The starting design was a 123-residue nanobody lying across the β-sheet of small ribosomal subunit protein bS6 from Campylobacterales, with its framework against a neighbouring helix. All structures and binding effects here were computed and would need experiments to confirm them.

Target: MSRIRHYETMFIVKPTLSDEETVAQIELVKTNIEKNGGEIVACDDMGSRPLAYEIDKHKRGHYYIAYFKAPTEAILELERNYRINENIIRFIFIKYENNREMGAYNNMCEVALKKAAK

Starting binder: QVQLVESGGGLVQAGGSLRLSCTASGRTLSDYYVAWFRQAPGKERDRVSAIIFADGIAWYHDSVKGRFTISRDNAKNTVYLQMNSLKPEDTAVYYCAAPRWSGRSTVLKYDYWGQGTQVTVSS

Folding the sequences together gives this model.
Amino acid sequence: MSRIRHYETMFIVKPTLSDEETVAQIELVKTNIEKNGGEIVACDDMGSRPLAYEIDKHKRGHYYIAYFKAPTEAILELERNYRINENIIRFIFIKYENNREMGAYNNMCEVALKKAAK
Amino acid sequence: QVQLVESGGGLVQAGGSLRLSCTASGRTLSDYYVAWFRQAPGKERDRVSAIIFADGIAWYHDSVKGRFTISRDNAKNTVYLQMNSLKPEDTAVYYCAAPRWSGRSTVLKYDYWGQGTQVTVSS
């Protein structure tokens, strides 16, 4: 059954890419979400930020967040897409369901949308 | 059953510092994604910071970047939020939240939430 659920994905692009290459990686992630029946709700380009400690000799990474809706089965394919992408050094998916979680989700989406409009 | 307990809140003057702690009972936090949220009166919860997996990748909301630091002490089974240069707009109840460990390649959920600790920053 293709149930639509609310998700967040946070991913970190390795810092050695050019600005253009970084945008291409972000667009690839968004395209993969859409190809798997997802709809982007909001995005947050958090920019370069320090890692808590080094990953593969990198002390920084480019953090990006996408808030999206998708059928539950899409997540396995999106996870596979991340795992094969050498330019993505870390990723997570977070699912939001109950009222408390959805309140926080909607607030985070609103903040991200306001940031992007500026 | 896992219980998360926040501590370290209180009243502080603007410009001051506080260190919040989130301690898990019954299980270790070493494999958990842990996030700090805050909720000001009349508002929904906002994610302030998170630490991902045992490898400790940290995320910060822009409003606290450079002022707050999340860290983990595995020996104490505790995640900390060091809050420096506090402002009145940081006033909120602070919650820690973490997922259940499943061992599968699956999506994270905030299965566990603490009761919260009040932080009040006076001007």
């Amino acid at each position: 059954m293709s149930r639509i659920r609310h998700y967040e994905t946070m991913f970190i692009v390795k810092p050695t890419l050019s600005d253009e290459e970084t945008v291409a990686q972000i667009e690839l992630v968004k395209t993969n979400i859409e190809k798997n029946g997802g709809e982007i709700v909001a995005c947050d380009d958090m920019g370069s930020r320090p890692l808590a400690y080094e990953i593969d000799k990198h002390k920084r990474g480019h953090y990006y967040i996408a808030y999206f809706k998708a059928p539950t089965e899409a997540i396995l394919e999106l996870e596979r897409n991340y795992r094969i992408n050498e330019n993505i050094i870390r990723f997570i998916f977070i699912k939001y369901e109950n009222n408390r979680e959805m309140g926080a989700y909607n607030n985070m989406c609103e903040v991200a949308l306001k940031k992007a409009a500026k | 059953q896992v219980q998360l307990v926040e501590s370290g809140g209180g009243l502080v003057q603007a410009g001051g510092s506080l260190r919040l702690s989130c301690t898990a009972s019954g299980r270790t936090l070493s494999d958990y994604y842990v996030a700090w949220f805050r909720q000001a009166p009349g508002k929904e919860r906002d994610r302030v910071s998170a630490i991902i997996f045992a490898d400790g990748i940290a995320w910060y909301h822009d409003s606290v970047k450079g002022r707050f630091t999340i860290s983990r002490d595995n020996a104490k089974n505790t995640v900390y939020l060091q809050m420096n240069s506090l402002k009145p707009e940081d006033t909120a109840v602070y919650y820690c939240a973490a997922p259940r460990w499943s061992g599968r390649s699956t999506v994270l959920k905030y299965d566990y939430w603490g009761q919260g600790t009040q932080v009040t920053v006076s001007s």

Numbering is sequential along each chain, with no antibody scheme. In the binder's CDR2, Ile57 and Trp59 covered a hydrophobic patch around target Met10, Ile12 and Met46, while Asp55 formed a salt bridge with target Arg90. Tyr33 of CDR1 rested on target Ile92 and Ile94, and CDR3 ran along the same strand, the backbone of its Leu108 hydrogen-bonding to target Phe93 and Lys95. Each candidate was built on and compared with the reference, the best design so far, and only improvements were carried forward.

For the W101R, T106A, V107D, Y110W candidate, predicted affinity rose, and it became the reference. Binder Trp110 kept the tyrosine's contacts with target Ile94 and Tyr96, hydrogen bond included, and its broader ring may have covered them better. Binder Ala106 and Ser105 took over target Ile75 and Phe93, respectively, from the old Val107, while the new Asp107 only grazed the target and Arg101 made no lasting contact. A backbone bond to target Phe93 and a salt bridge to target Glu97 were lost, and no single change could be credited with the net gain.

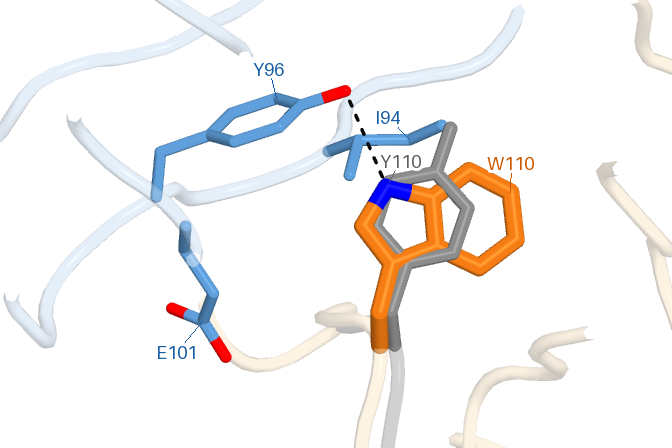
Y110W beside target Ile94, Tyr96 and Glu101, with the old side chain gray, the new one orange and target residues blue. Throughout, dashed lines are the polar contacts of just the one model drawn; some don't hold up in repeat predictions, and the text doesn't count them.

The binder bearing D55I, I57L and K109Y was predicted to engage the target far less tightly than the reference. It could not be placed reliably. Binder Asp55 and Lys109 had paired with target Arg90 and Glu101, so removing those charges was a plausible cause.

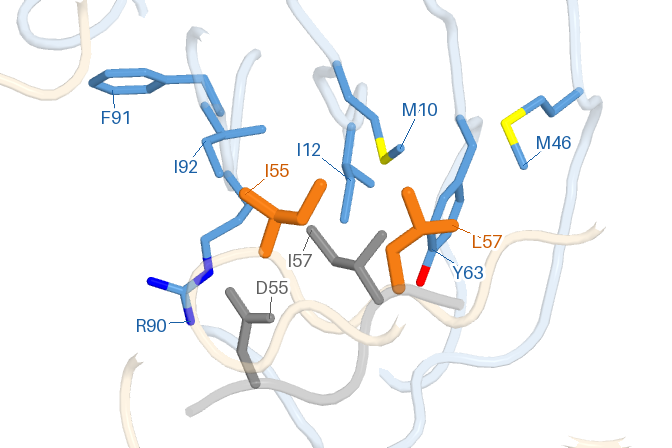
D55I and I57L laid onto the reference pose, near target Ile12, Tyr63 and Arg90.

Modelling D55E, G56V, L108Y and W110V suggested poorer binding. The pose shifted, and binder Glu55 lost the bridge to target Arg90 despite keeping the charge, hinting that length mattered too. Binder Val110 only brushed the surface the tryptophan had covered and could not hydrogen-bond to target Tyr96.

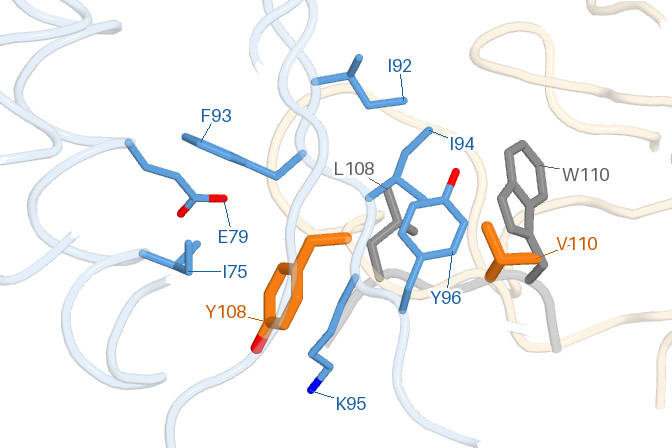
L108Y and W110V along target Ile92 to Tyr96.

As for S105I, A106L, K109H and W110S, that candidate was expected to bind far worse. In a shifted pose, binder Leu106 made backbone bonds to target Phe93 and Lys95, but binder Ser110 let go of target Ile94 and Tyr96. The hydrogen bond to target Glu79 and the salt bridge to target Glu101 also disappeared, so the cost was probably spread along CDR3.

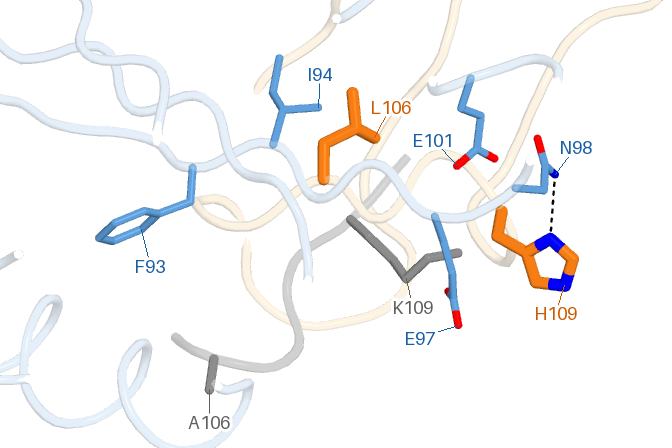
K109H and A106L near target Phe93, Ile94 and Glu101, with the old binder laid onto the new pose.

Together, Y33D, R101W, A106T and D107V strongly disfavored predicted binding. No dependable pose emerged. The CDR3 changes restored starting residues, while Y33D put a carboxylate where a ring had met target Ile92. Burying that charge could have been costly, though its effect was not isolated.

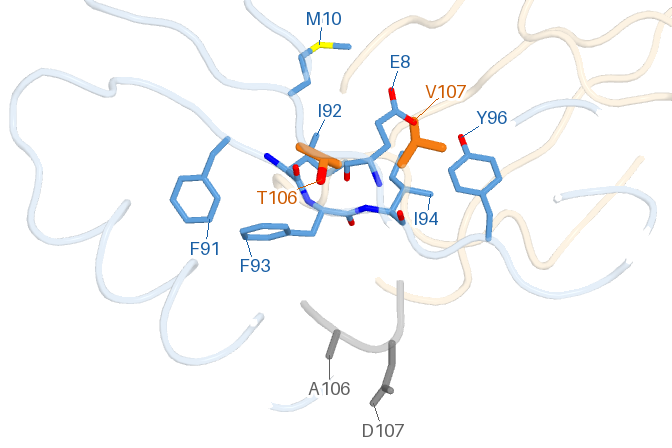
A106T and D107V laid onto the reference pose, near target Phe91 to Ile94.

After Y33W, A54M, A106G and L108F, computed affinity was lower. Binder Trp33 still reached target Ile92, but binder Phe108 lost the leucine's contact with it. Binder Gly106 traded contact with target Ile75 for a backbone hydrogen bond to target Glu79, and binder Ser105 came off target Phe93. The lost hydrophobic contact may have outweighed the new bond.

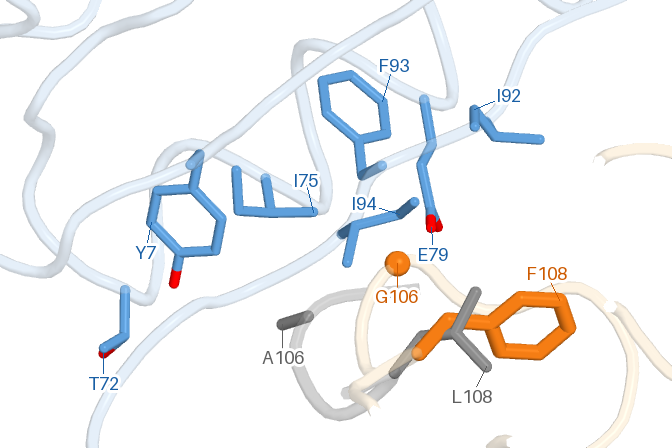
L108F and A106G near target Ile75, Glu79, Ile92 and Phe93.

With D107V, L108S, K109R and W110Y, predicted affinity fell relative to the reference. Binder Val107 regained target Ile75 and Phe93, and binder Arg109 bridged target Glu97 and Glu101. Against that, binder Tyr110 made no hydrogen bond to target Tyr96, and binder Ser105 and Ala106 lost their earlier hydrophobic partners. These mixed contacts did not clearly explain the decline.

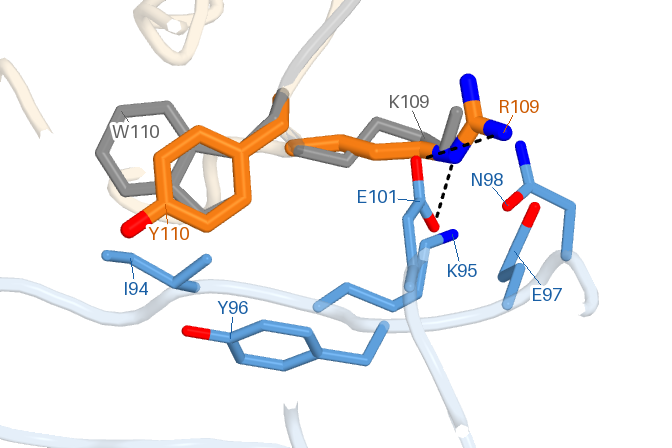
K109R and W110Y near target Tyr96, Glu97 and Glu101.

The candidate carrying I52P, G56I, I57V and A106V was modelled as binding about as tightly as the reference, which stayed in place. Binder Val106 spread across target Ile75, Glu79, Phe91 and Phe93, while its neighbour Ser105 gave up target Glu79 and Phe93, apparently an even trade. The shorter binder Val57 still touched target Tyr63.

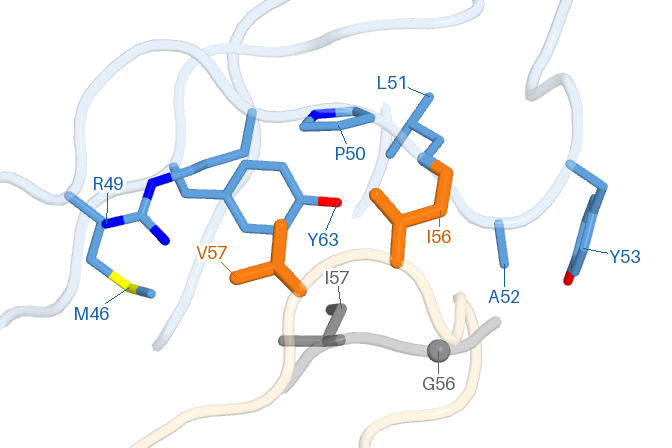
I57V and G56I near target Arg49, Ala52 and Tyr63, with the old binder laid onto the new pose.

Calculations for Y33I, I52N, D55L and L108Q pointed to much poorer binding. With no trustworthy placement, only the old contacts offered clues. Leucine could not replace binder Asp55's salt bridge to target Arg90, and polar amides now stood in for binder Ile52 and Leu108, which had lain near the hydrophobic target Ile92.

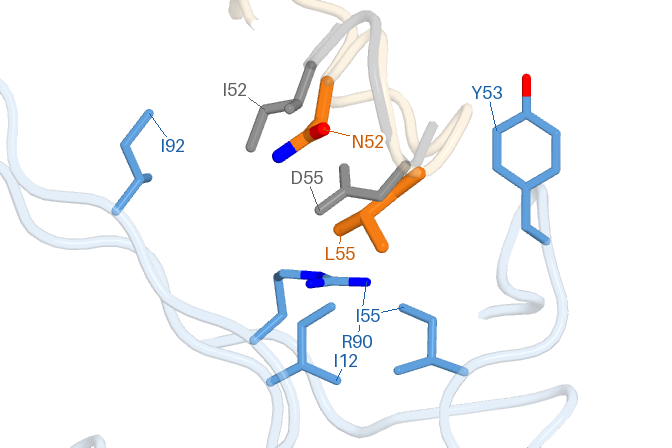
D55L and I52N laid onto the reference pose, near target Ile12, Arg90 and Ile92.

The D55L, S105L, L108S candidate came out as a far worse predicted binder. Its position on the target was also uncertain. The changes removed the side chains that had bonded to target Arg90 and Glu79 and leaned on target Ile92, and any of these losses could have contributed.

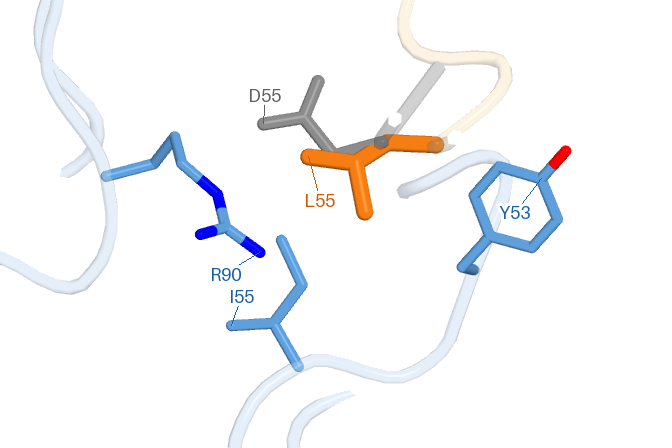
D55L laid onto the reference pose, near target Tyr53, Ile55 and Arg90.

Introducing Y33I, A54R and P99A favored binding in the model, and this candidate became the new reference. Binder Ile33 held target Ile92 with a smaller, wholly nonpolar side chain, while binder Arg54 and Ala99, like their predecessors, made no persistent contact. Elsewhere, binder Ile57 gained target Ile55, and binder Trp59 gained target Ile92 as binder Leu108 released it. The benefit may have come indirectly, from the loops settling differently, and could not be assigned to one change.

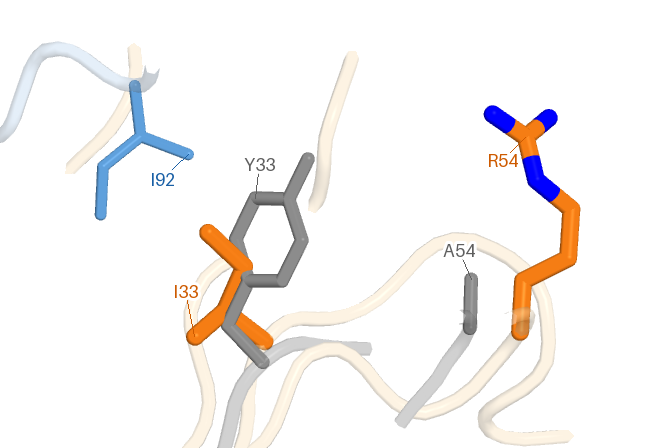
Y33I and A54R, shown with target Ile92.

Following G56L, W59I and S105W, expected affinity was far lower. Binder Trp59 had spanned target Met10, Met46, Tyr63 and Ile92, whereas isoleucine reached only Met46 and Tyr63. Binder Trp105 found new hydrophobic contacts but lost the serine's hydrogen bond to target Glu79. Added bulk elsewhere apparently could not make up for these losses.

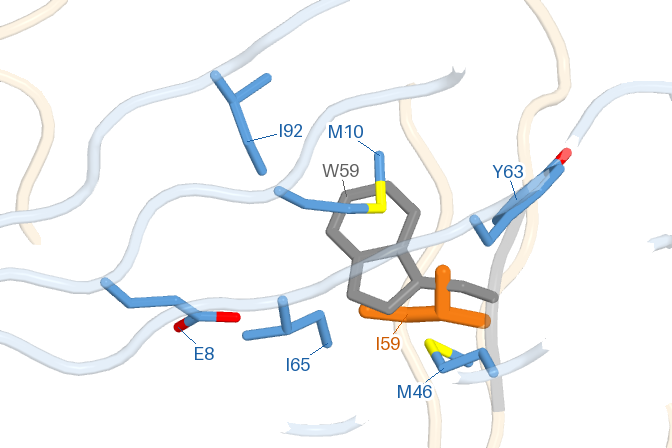
W59I among target Met10, Met46, Tyr63 and Ile92.

For W59L, R101Y and L108I, computed affinity dropped sharply. Binder Leu59 retained the target methionines but lost target Tyr63 and Ile92. Since binder Tyr101 and Ile108 both gained contact, with target Ile92 and Ile94 respectively, the missing indole was the likeliest explanation.

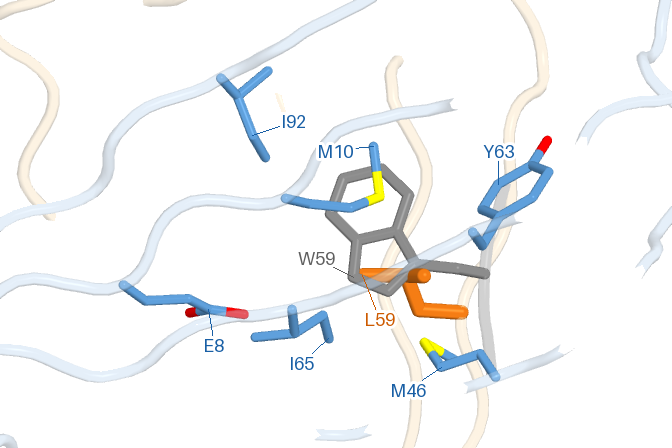
W59L among target Met10, Met46, Tyr63 and Ile92.

A binder with D55W, I57Q, K109D and W110V was predicted to hold the target far more weakly than the reference. No convincing complex formed. The changes removed the partner of target Arg90, put a polar group into the patch around target Ile12 and took the ring away from target Ile94 and Tyr96, probably undermining CDR2 and CDR3 at once.

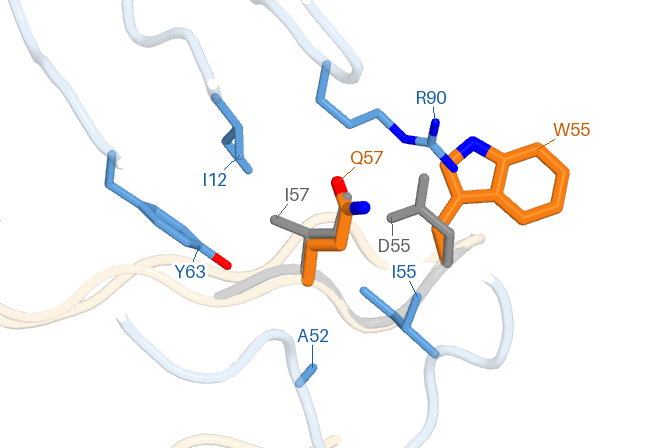
I57Q and D55W laid onto the reference pose, near target Ile12, Tyr63 and Arg90.

Evaluating I57M, W59M and W110F suggested poorer binding in the model. Binder Met57 kept only target Arg90, binder Met59 only target Met10, and binder Phe110, with no donor in its ring, only target Ile94. All the replacements were hydrophobic, so shape and hydrogen bonding seemed to matter as well.

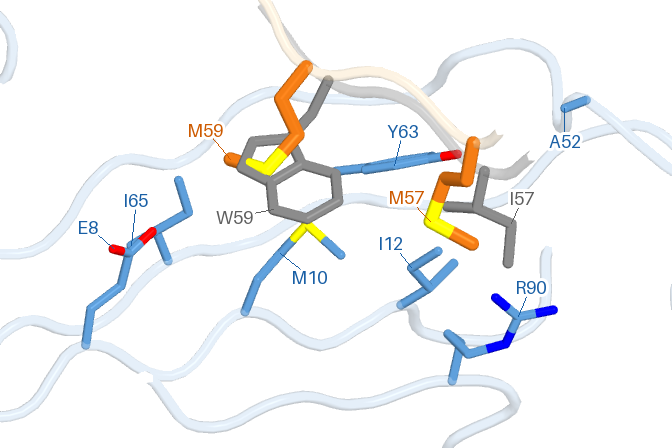
I57M and W59M near target Met10, Ile12, Tyr63 and Arg90.

In the case of G56L, R104L, A106G and D107H, the prediction was far worse binding. Binder Gly106 again exchanged target Ile75 for a backbone bond to target Glu79, and binder Ser105 again left target Phe93. Yet binder His107 picked up target Ile75 and binder Leu56 settled against target Ala52, so the contacts hardly explained so large a fall.

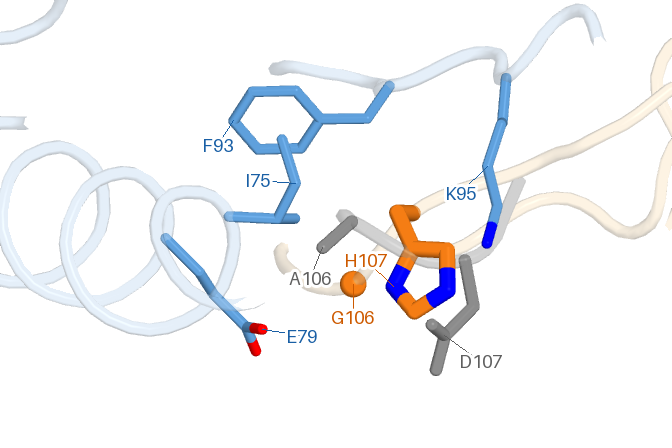
A106G and D107H near target Ile75, Glu79 and Phe93, with the old binder laid onto the new pose.

Combining D55Y, A106E and L108K weighed heavily against predicted binding. The model found no reliable arrangement. Likely burdens were the loss of the acid facing target Arg90 and a new charge where binder Ala106 had touched the nonpolar target Ile75.

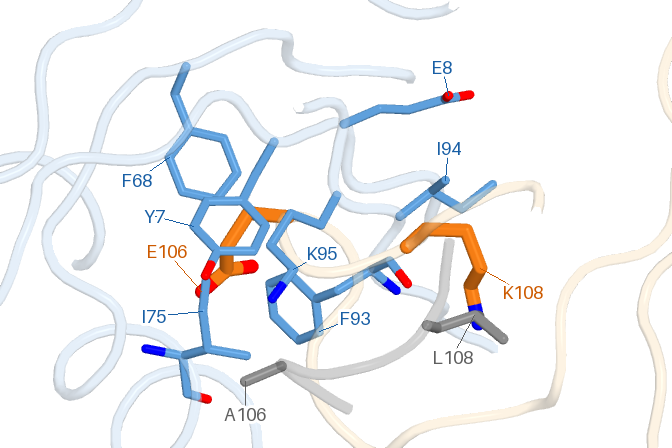
A106E and L108K laid onto the reference pose, near target Ile75, Phe93 and Lys95.

After I33F, I57Y, W59M and S105T, modelled affinity was lower. Binder Phe33 and Tyr57 extended their contacts to target Ile94 and Leu51, respectively. However, binder Met59 again held only target Met10, and binder Thr105 lacked the hydrogen bond to target Glu79, losses that may have outweighed the added rings.

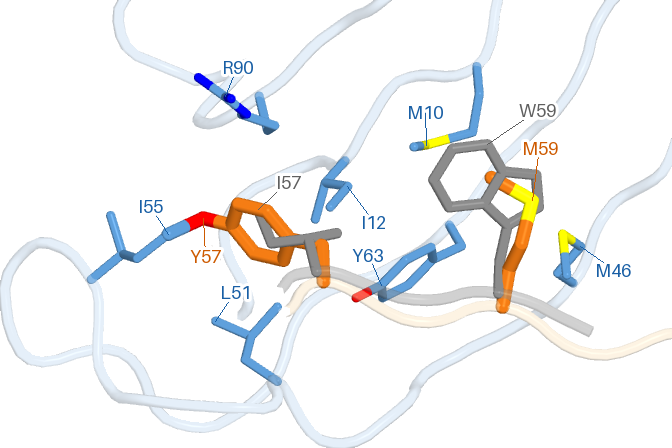
I57Y and W59M near target Met10, Ile12, Leu51 and Tyr63.

The best design overall carried Y33I, A54R, P99A, W101R, T106A, V107D and Y110W. It was predicted to bind far better than the start, with a confidently modelled interface.

Final binder: QVQLVESGGGLVQAGGSLRLSCTASGRTLSDYIVAWFRQAPGKERDRVSAIIFRDGIAWYHDSVKGRFTISRDNAKNTVYLQMNSLKPEDTAVYYCAAARRSGRSADLKWDYWGQGTQVTVSS

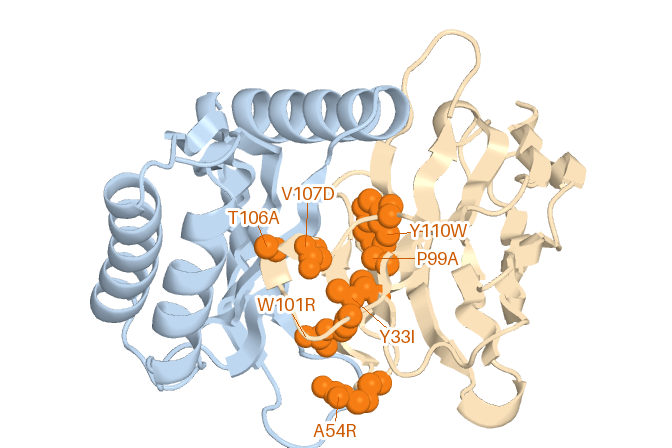
The final complex, with the target pale blue, the binder pale orange and side chains that differ from the start as orange spheres.

The predictions favored a binder that covered the target's hydrophobic sheet with broad rings and met nearby charges precisely, although changes always came in groups and each preference remains an inference. In CDR2, that meant Trp59 over target Met10, Met46, Tyr63 and Ile92, a branched hydrophobic residue such as Ile57 beside it, and the short acid Asp55 against target Arg90. In CDR3, it meant Trp110 on target Ile94 and Tyr96, Ser105 bonded to target Glu79, alanine or perhaps valine at 106 against target Ile75, and the backbone of 108 paired with target Lys95. A hydrophobic residue at binder position 33 met target Ile92, and the unchanged framework added contacts such as binder Arg47's salt bridge to target Glu8.

The predictions disfavored candidates that shrank either tryptophan, put glycine or glutamate at binder position 106, or replaced binder Ser105. Every candidate with a hydrophobic residue in place of binder Asp55 lacked a reliable pose, and extra contacts elsewhere never rescued one that had given up these anchors.